Student: How does a nanobody grip a site where hydrophobic helix and strand side chains lie beside charged and polar groups? The target is a type II toxin-antitoxin HigB family toxin from the Patescibacteria group.

Target sequence: MPKIYLNPKFHGTCKQFVRRNSARKRHVYKTLLCFRNNPSYPSLHIEKLSHSDIWTIRLDKGNRLFFFWNKTKDTAIFFFVGHHDAYKTIGKK

Starting nanobody: QLQLVESGGGLVQAGGSMRLSCAASRNVSNWVVGWHRQAPGKQRELVAKIFLGLTDYADSVKGRFTISRDNTKNTVYLQMNSLKVEDTAVYYCAADEGGFSFSYWGQGTQVTVSS

The predicted pose of the binder on its target:
């Protein structure tokens, strides 16, 4: 089972993404827990973004969790949650 | 394999505050940790849970109770404010690596709220 680290940037974007929507909060919670238990679950739709070390997990049709692996690849470092087209600004940094 | 030890319970007047602590015998930063309570003659109920800083609360305690974690001490806290007589129960710390059901339980700590 991979370790998960939610960095400070993730917490900020998660607060904004969830706002007062308890269904979104539970969905983020469940998705991270499913990833923790088995990152190979097909419903996660884990993808590596082209020309980057950034990976995405599907939350729903429009939204993704964004992470990268640490050097030893035992820890997934989550840094963003939001709309899937946000990669246009994230991947360039 | 994992031991959980609760502390901080006791007697408090209604409207008062109390903080419970749950010390884990190992690192649980990637585990689901929760507080449950059982009042006399009632079924045990989930009060609050925390996973990676994400929190969830029972409706009966929202706005009054706060779960938090100090990963440097392997300790999870339950801050209880505006306590009511109805909050009187044995409070249990519980943890699970998978997070679908709680596999490890503490011994419990009594919280008694007097009017």
């Amino acid at each position: 089972m991979p370790k998960i680290y939610l960095n400070p940037k993730f917490h900020g974007t998660c607060k904004q993404f969830v706002r007062r929507n308890s269904a979104r909060k539970r969905h983020v919670y469940k998705t991270l827990l499913c990833f923790r238990n088995n990152p190979s679950y097909p419903s996660l739709h884990i993808e590596k973004l082209s020309h980057s070390d950034i990976w995405t997990i599907r939350l729903d049709k429009g939204n993704r969790l964004f992470f990268f692996w640490n050097k030893t690849k035992d820890t997934a470092i989550f840094f963003f949650v939001g709309h899937h087209d946000a990669y246009k600004t994230i991947g360039k940094k | 394999q994992l031991q959980l030890v609760e502390s901080g319970g006791g007697l408090v007047q209604a409207g008062g505050s109390m903080r419970l602590s749950c010390a884990a015998s190992r690192n649980v930063s990637n585990w689901v940790v929760g507080w449950h309570r059982q009042a006399p003659g009632k079924q045990r109920e989930l009060v609050a849970k925390i996973f990676l800083g994400l929190t969830d609360y029972a409706d009966s305690v929202k706005g009054r109770f706060t779960i938090s974690r100090d990963n440097t001490k392997n300790t999870v806290y339950l801050q209880m404010n505006s306590l009511k007589v109805e909050d009187t129960a044995v409070y249990y710390c519980a943890a699970d690596e998978g997070g679908f059901s709680f596999s490890y339980w503490g011994q419990g700590t009594q919280v008694t709220v007097s009017s």

Tutor: It has to cover greasy surface while leaving polar groups with partners or access to water. All structures and outcomes here are computed, not measured. Numbering runs sequentially along each chain, without an antibody scheme.

Student: How would binding shift with F to G at position 51, in the binder's CDR2?

Tutor: It is predicted to weaken. F51 rests against target Y29, L32 and L33. Glycine has no side chain to cover that helical patch, and the mutant has no reliable pose.

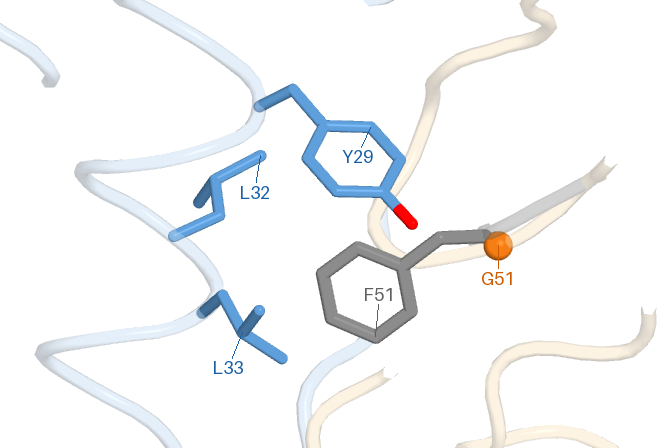
F to G at position 51, overlaid on the earlier pose near target Y29, L32 and L33, with old side chains gray, new orange and target residues blue. Throughout, dashed lines are the polar contacts of just the one model drawn; the text goes by what most predictions agree on, which may be fewer bonds.

Student: True or false: K to I at position 49 outperforms the start.

Tutor: False, it is expected to underperform. K49, in CDR2, touches target Y29. Branched isoleucine may fit less easily than flexible lysine, but its placement is too uncertain to tell.

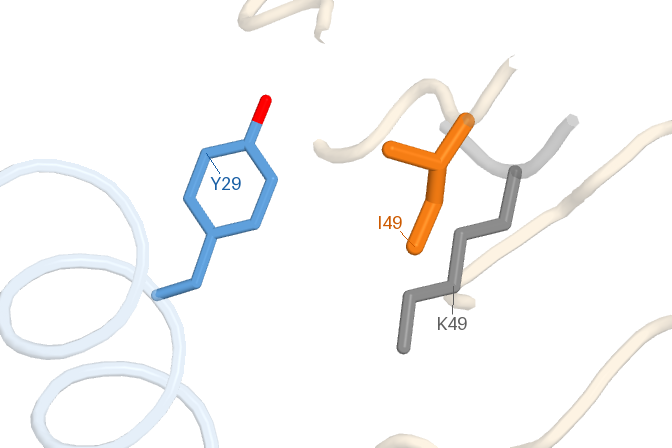
K to I at position 49, beside target Y29.

Student: Does E to L at position 97, in CDR3, gain or lose affinity?

Tutor: Neither; predicted affinity is about the same, so the start stays. Contact with target M1 survives, the salt bridge to target R36 gives way to a backbone hydrogen bond, and binder F100 leaves target N37.

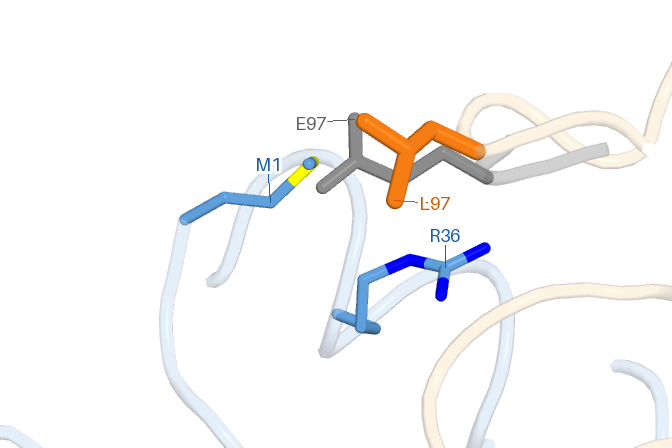
E to L at position 97, with target M1 and R36.

Student: Is binding lower or higher after L to F at position 54, in CDR2?

Tutor: Far higher, as modelled, and this becomes the current lead. Leucine touches only target Y29, while phenylalanine also reaches C14, K25, V28 and L32, probably burying more nonpolar surface. Binder N30 gains packing against target R36, and binder K49 draws away from target Y29.

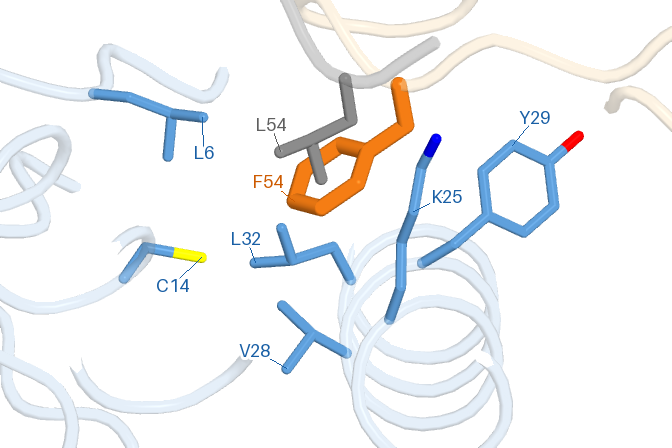
L to F at position 54, among target C14, K25, V28, Y29 and L32.

Student: Will G to I at position 53 let the binder engage more strongly?

Tutor: Yes, more strongly by prediction, and the replacement is kept. Glycine has no lasting contact, whereas isoleucine meets target L6 and C14, plausibly extending CDR2's hydrophobic patch. Binder L52 also gains target L32.

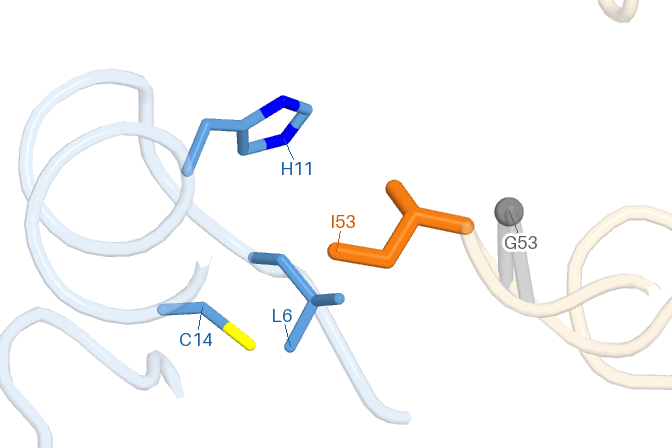
G to I at position 53, near target L6, H11 and C14.

Student: Against the current lead, does V to M at position 32, in CDR1, improve binding?

Tutor: No, predicted binding declines. Valine grazes target Y29 and L33; methionine settles against Y29. Binder F100 gains target L33, but binder I53 loses target C14, so the longer chain may disturb nearby packing.

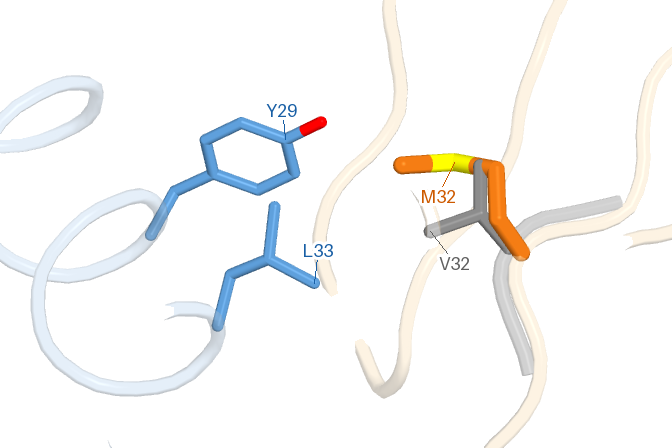
V to M at position 32, with target Y29 and L33.

Student: How would binding shift with N to H at position 30, in CDR1, plus L to M at position 52?

Tutor: It is predicted to weaken sharply. N30 lies against target K3, I4 and R36, hydrogen bonding to the I4 backbone and, through its own backbone, to R36. Binder L52 covers target I4, L6 and L32. The mutant cannot be placed reliably, and neither replacement can be blamed alone.

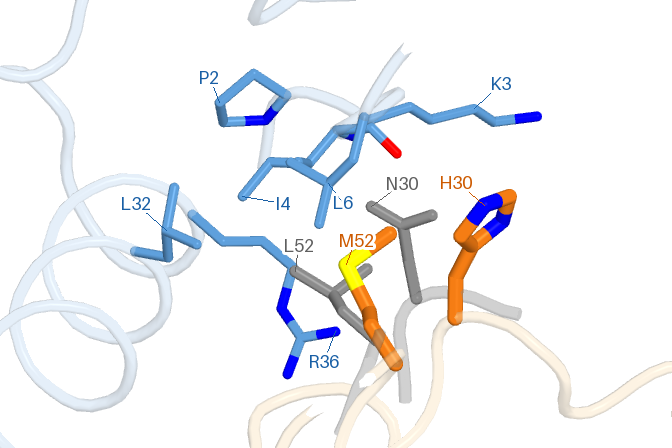
N to H at position 30 and L to M at position 52, near target K3, I4, L6, L32 and R36.

Student: True or false: N to Y at position 30 beats the current lead.

Tutor: False, it is expected to fall far short. No dependable pose emerges. A bulky ring may be unable to fit where asparagine bonds to the target's I4 backbone.

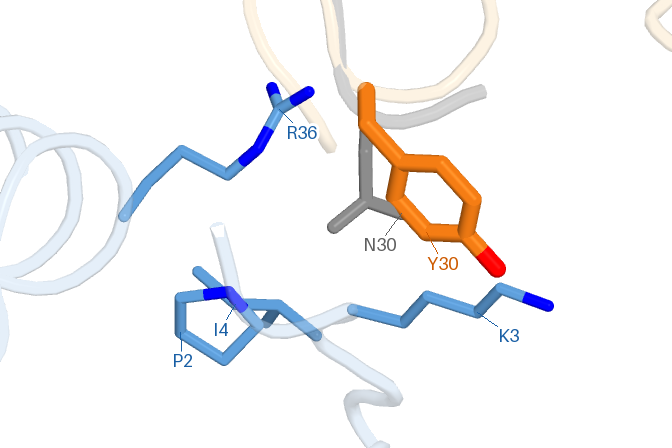
N to Y at position 30, near target K3, I4 and R36.

Student: Does N to Q at position 30 gain or lose affinity?

Tutor: It gains predicted affinity and is carried forward. Glutamine keeps asparagine's contacts and hydrogen bonds, suggesting that an amide suits this strand. Binder F51 gains target R36, while binder L52 and I53 lose target L32 and C14 respectively, so the contacts do not clearly explain the gain.

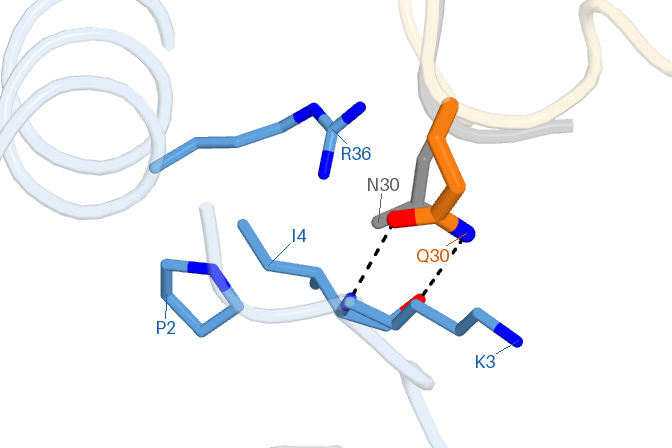
N to Q at position 30, near target K3, I4 and R36.

Student: Is binding lower or higher after G to L at position 98, in CDR3?

Tutor: Lower, as computed. Leucine keeps glycine's backbone hydrogen bond to target N37 and adds contact with target M1, but binder F100 loses N37. Purely greasy bulk may suit this polar spot poorly.

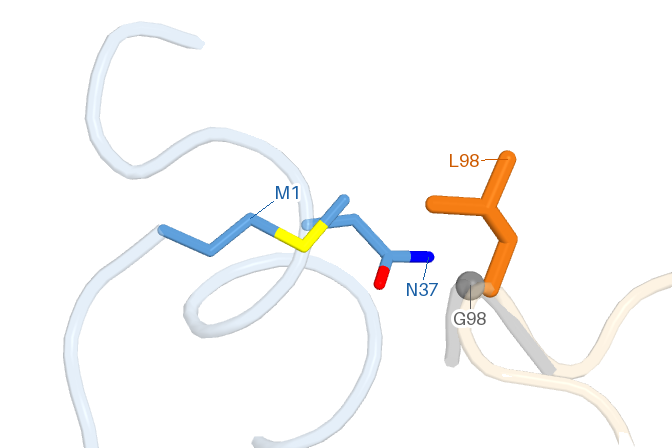
G to L at position 98, with target M1 and N37.

Student: Will F to T at position 51 let the binder engage more strongly?

Tutor: No, far less strongly by prediction. The ring spans target Y29, L32, L33 and R36. Small, polar threonine probably cannot cover them, and it yields no trustworthy pose.

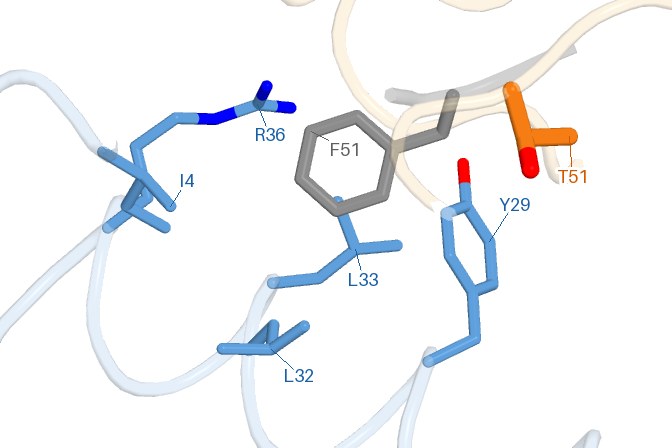
F to T at position 51, near target Y29, L32, L33 and R36.

Student: Does K to G at position 49 with F to P at position 51 improve on the current lead?

Tutor: No, predicted binding declines steeply, and the pose is uncertain. K49 only brushes target Y29 here, while F51 covers the helical patch. Losing the ring fits the earlier results, though either replacement could also alter the backbone.

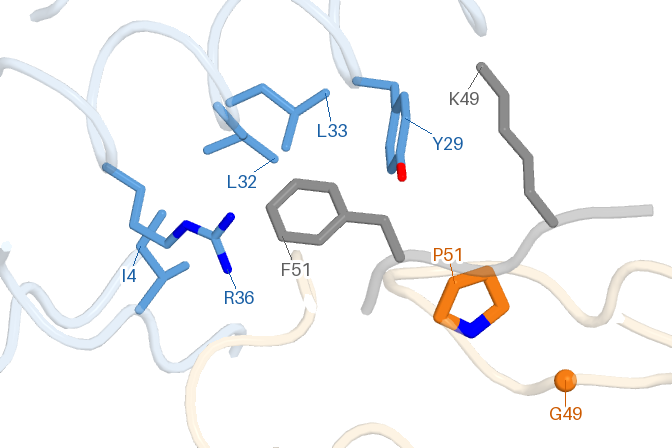
K to G at position 49 and F to P at position 51, near target Y29, L32, L33 and R36.

Student: How would binding shift with F to L at position 54?

Tutor: It is expected to weaken. Leucine holds target V28 and Y29 but gives up C14 and L32. Binder K49, I53 and T55 pick up interactions with target Y29, H11 and K25 respectively, apparently too little to replace the ring.

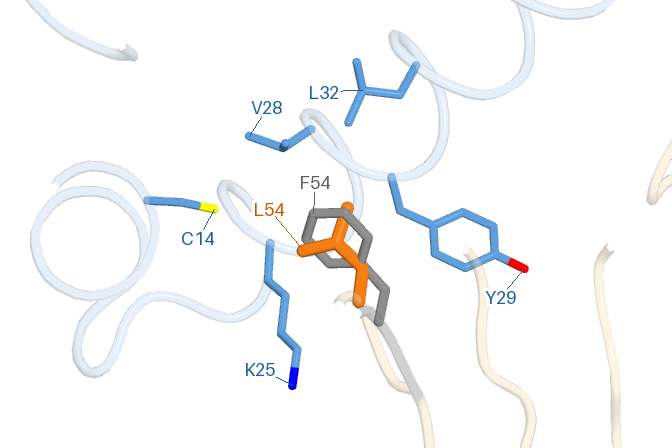
F to L at position 54, among target C14, V28, Y29 and L32.

Student: True or false: E to L at position 97, now made in the current lead, outperforms it.

Tutor: False, it is predicted to underperform. Again target M1 stays in contact and the R36 salt bridge becomes a backbone hydrogen bond, while binder F100 loses target N37. This time binder Q30 and F51 also stop packing against target R36, which may explain why the earlier tie is not repeated.

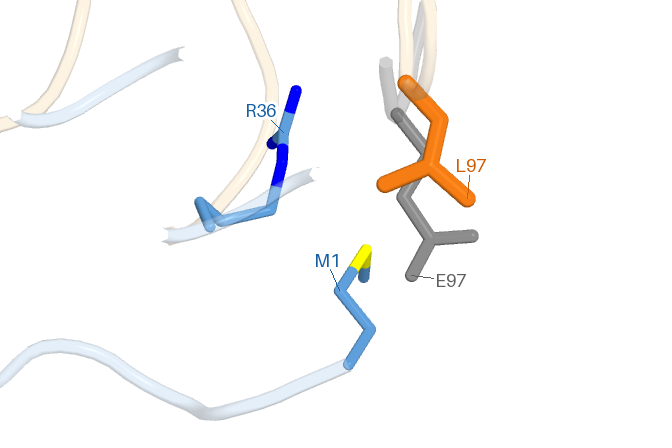
E to L at position 97, with target M1 and R36.

Student: Does L to F at position 52 with F to H at position 100 gain or lose affinity?

Tutor: It loses predicted affinity. F52 touches target I4 and L6 just as leucine does, while H100, in CDR3, gives up target L33 and N37. Target R36 loses its salt bridge and its packing with binder Q30 and F51, though it gains a backbone bond from binder E97, and binder I53 gains target H11 and C14. The replacements' effects cannot be separated.

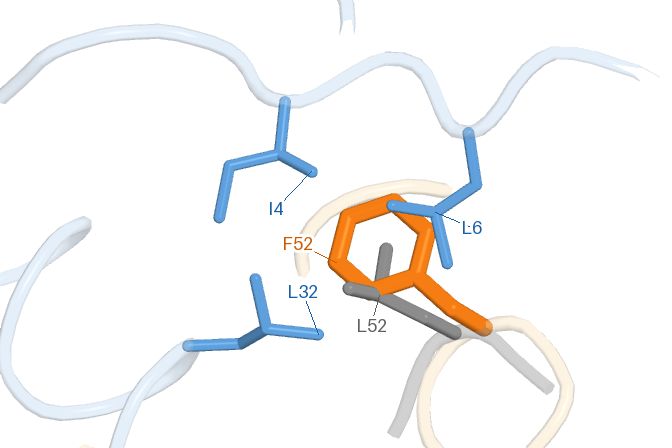
L to F at position 52, near target I4, L6 and L32.

Student: Is binding lower or higher after F to W at position 51 with G to R at position 98?

Tutor: Higher, as modelled, and both are kept. Tryptophan retains phenylalanine's contacts and adds target I4. Arginine keeps the backbone bond to target N37, adds a side-chain hydrogen bond to it, and lies against both N37 and target M1. Binder I53 gains target H11. Either replacement, or both, could be responsible.

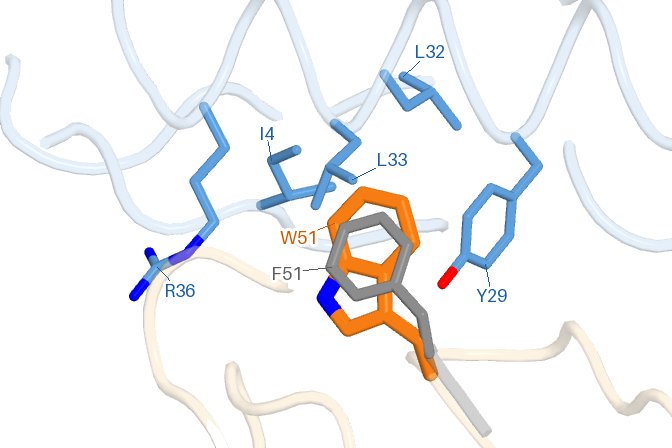
F to W at position 51, among target I4, Y29, L32, L33 and R36.

Student: Will R to T at position 98 let the binder engage more strongly?

Tutor: No, far less strongly by prediction. Threonine keeps target M1 and the backbone bond to target N37, but seems too short for arginine's other N37 contacts. Binder Q30 also loses packing against target R36. Arginine therefore appears important, at least alongside binder W51.

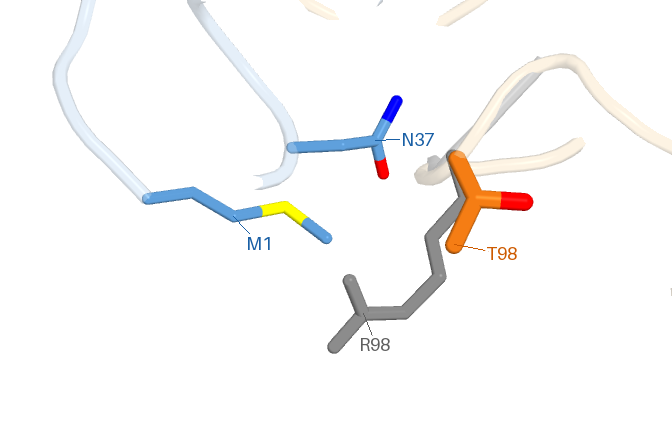
R to T at position 98, with target M1 and N37.

Student: Which design is best overall?

Tutor: The one carrying Q30, W51, I53, F54 and R98. It is predicted to bind far better than the start, with a confidently modelled interface.

Its sequence: QLQLVESGGGLVQAGGSMRLSCAASRNVSQWVVGWHRQAPGKQRELVAKIWLIFTDYADSVKGRFTISRDNTKNTVYLQMNSLKVEDTAVYYCAADERGFSFSYWGQGTQVTVSS

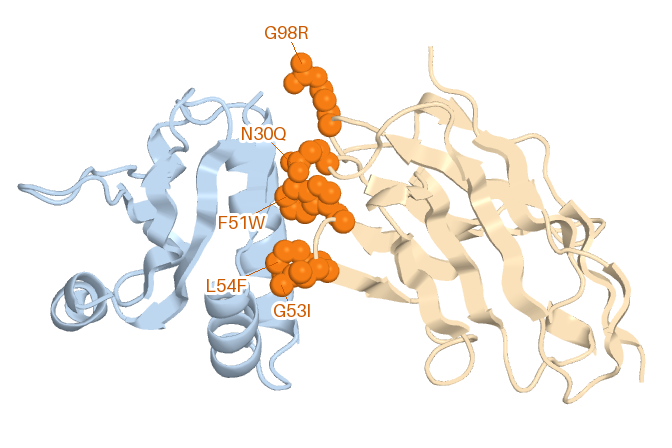
The final complex, with the target pale blue, the binder pale orange and side chains that differ from the start as orange spheres.

Student: What does this target want from a binder?

Tutor: The predictions favor a hydrophobic CDR2: aromatic rings at 51 and 54 over the target helix around Y29 and L32, with leucine at 52 and isoleucine at 53 toward target L6. Around that core, they favor an amide at 30, preferably glutamine, for the target's I4 backbone, glutamate at 97 for target R36, arginine at 98 for target N37, and probably phenylalanine at 100 for target L33. They disfavor small residues at 51, leucine at 54, rings at 30, leucine or threonine at 98, isoleucine at 49 and methionine at 32.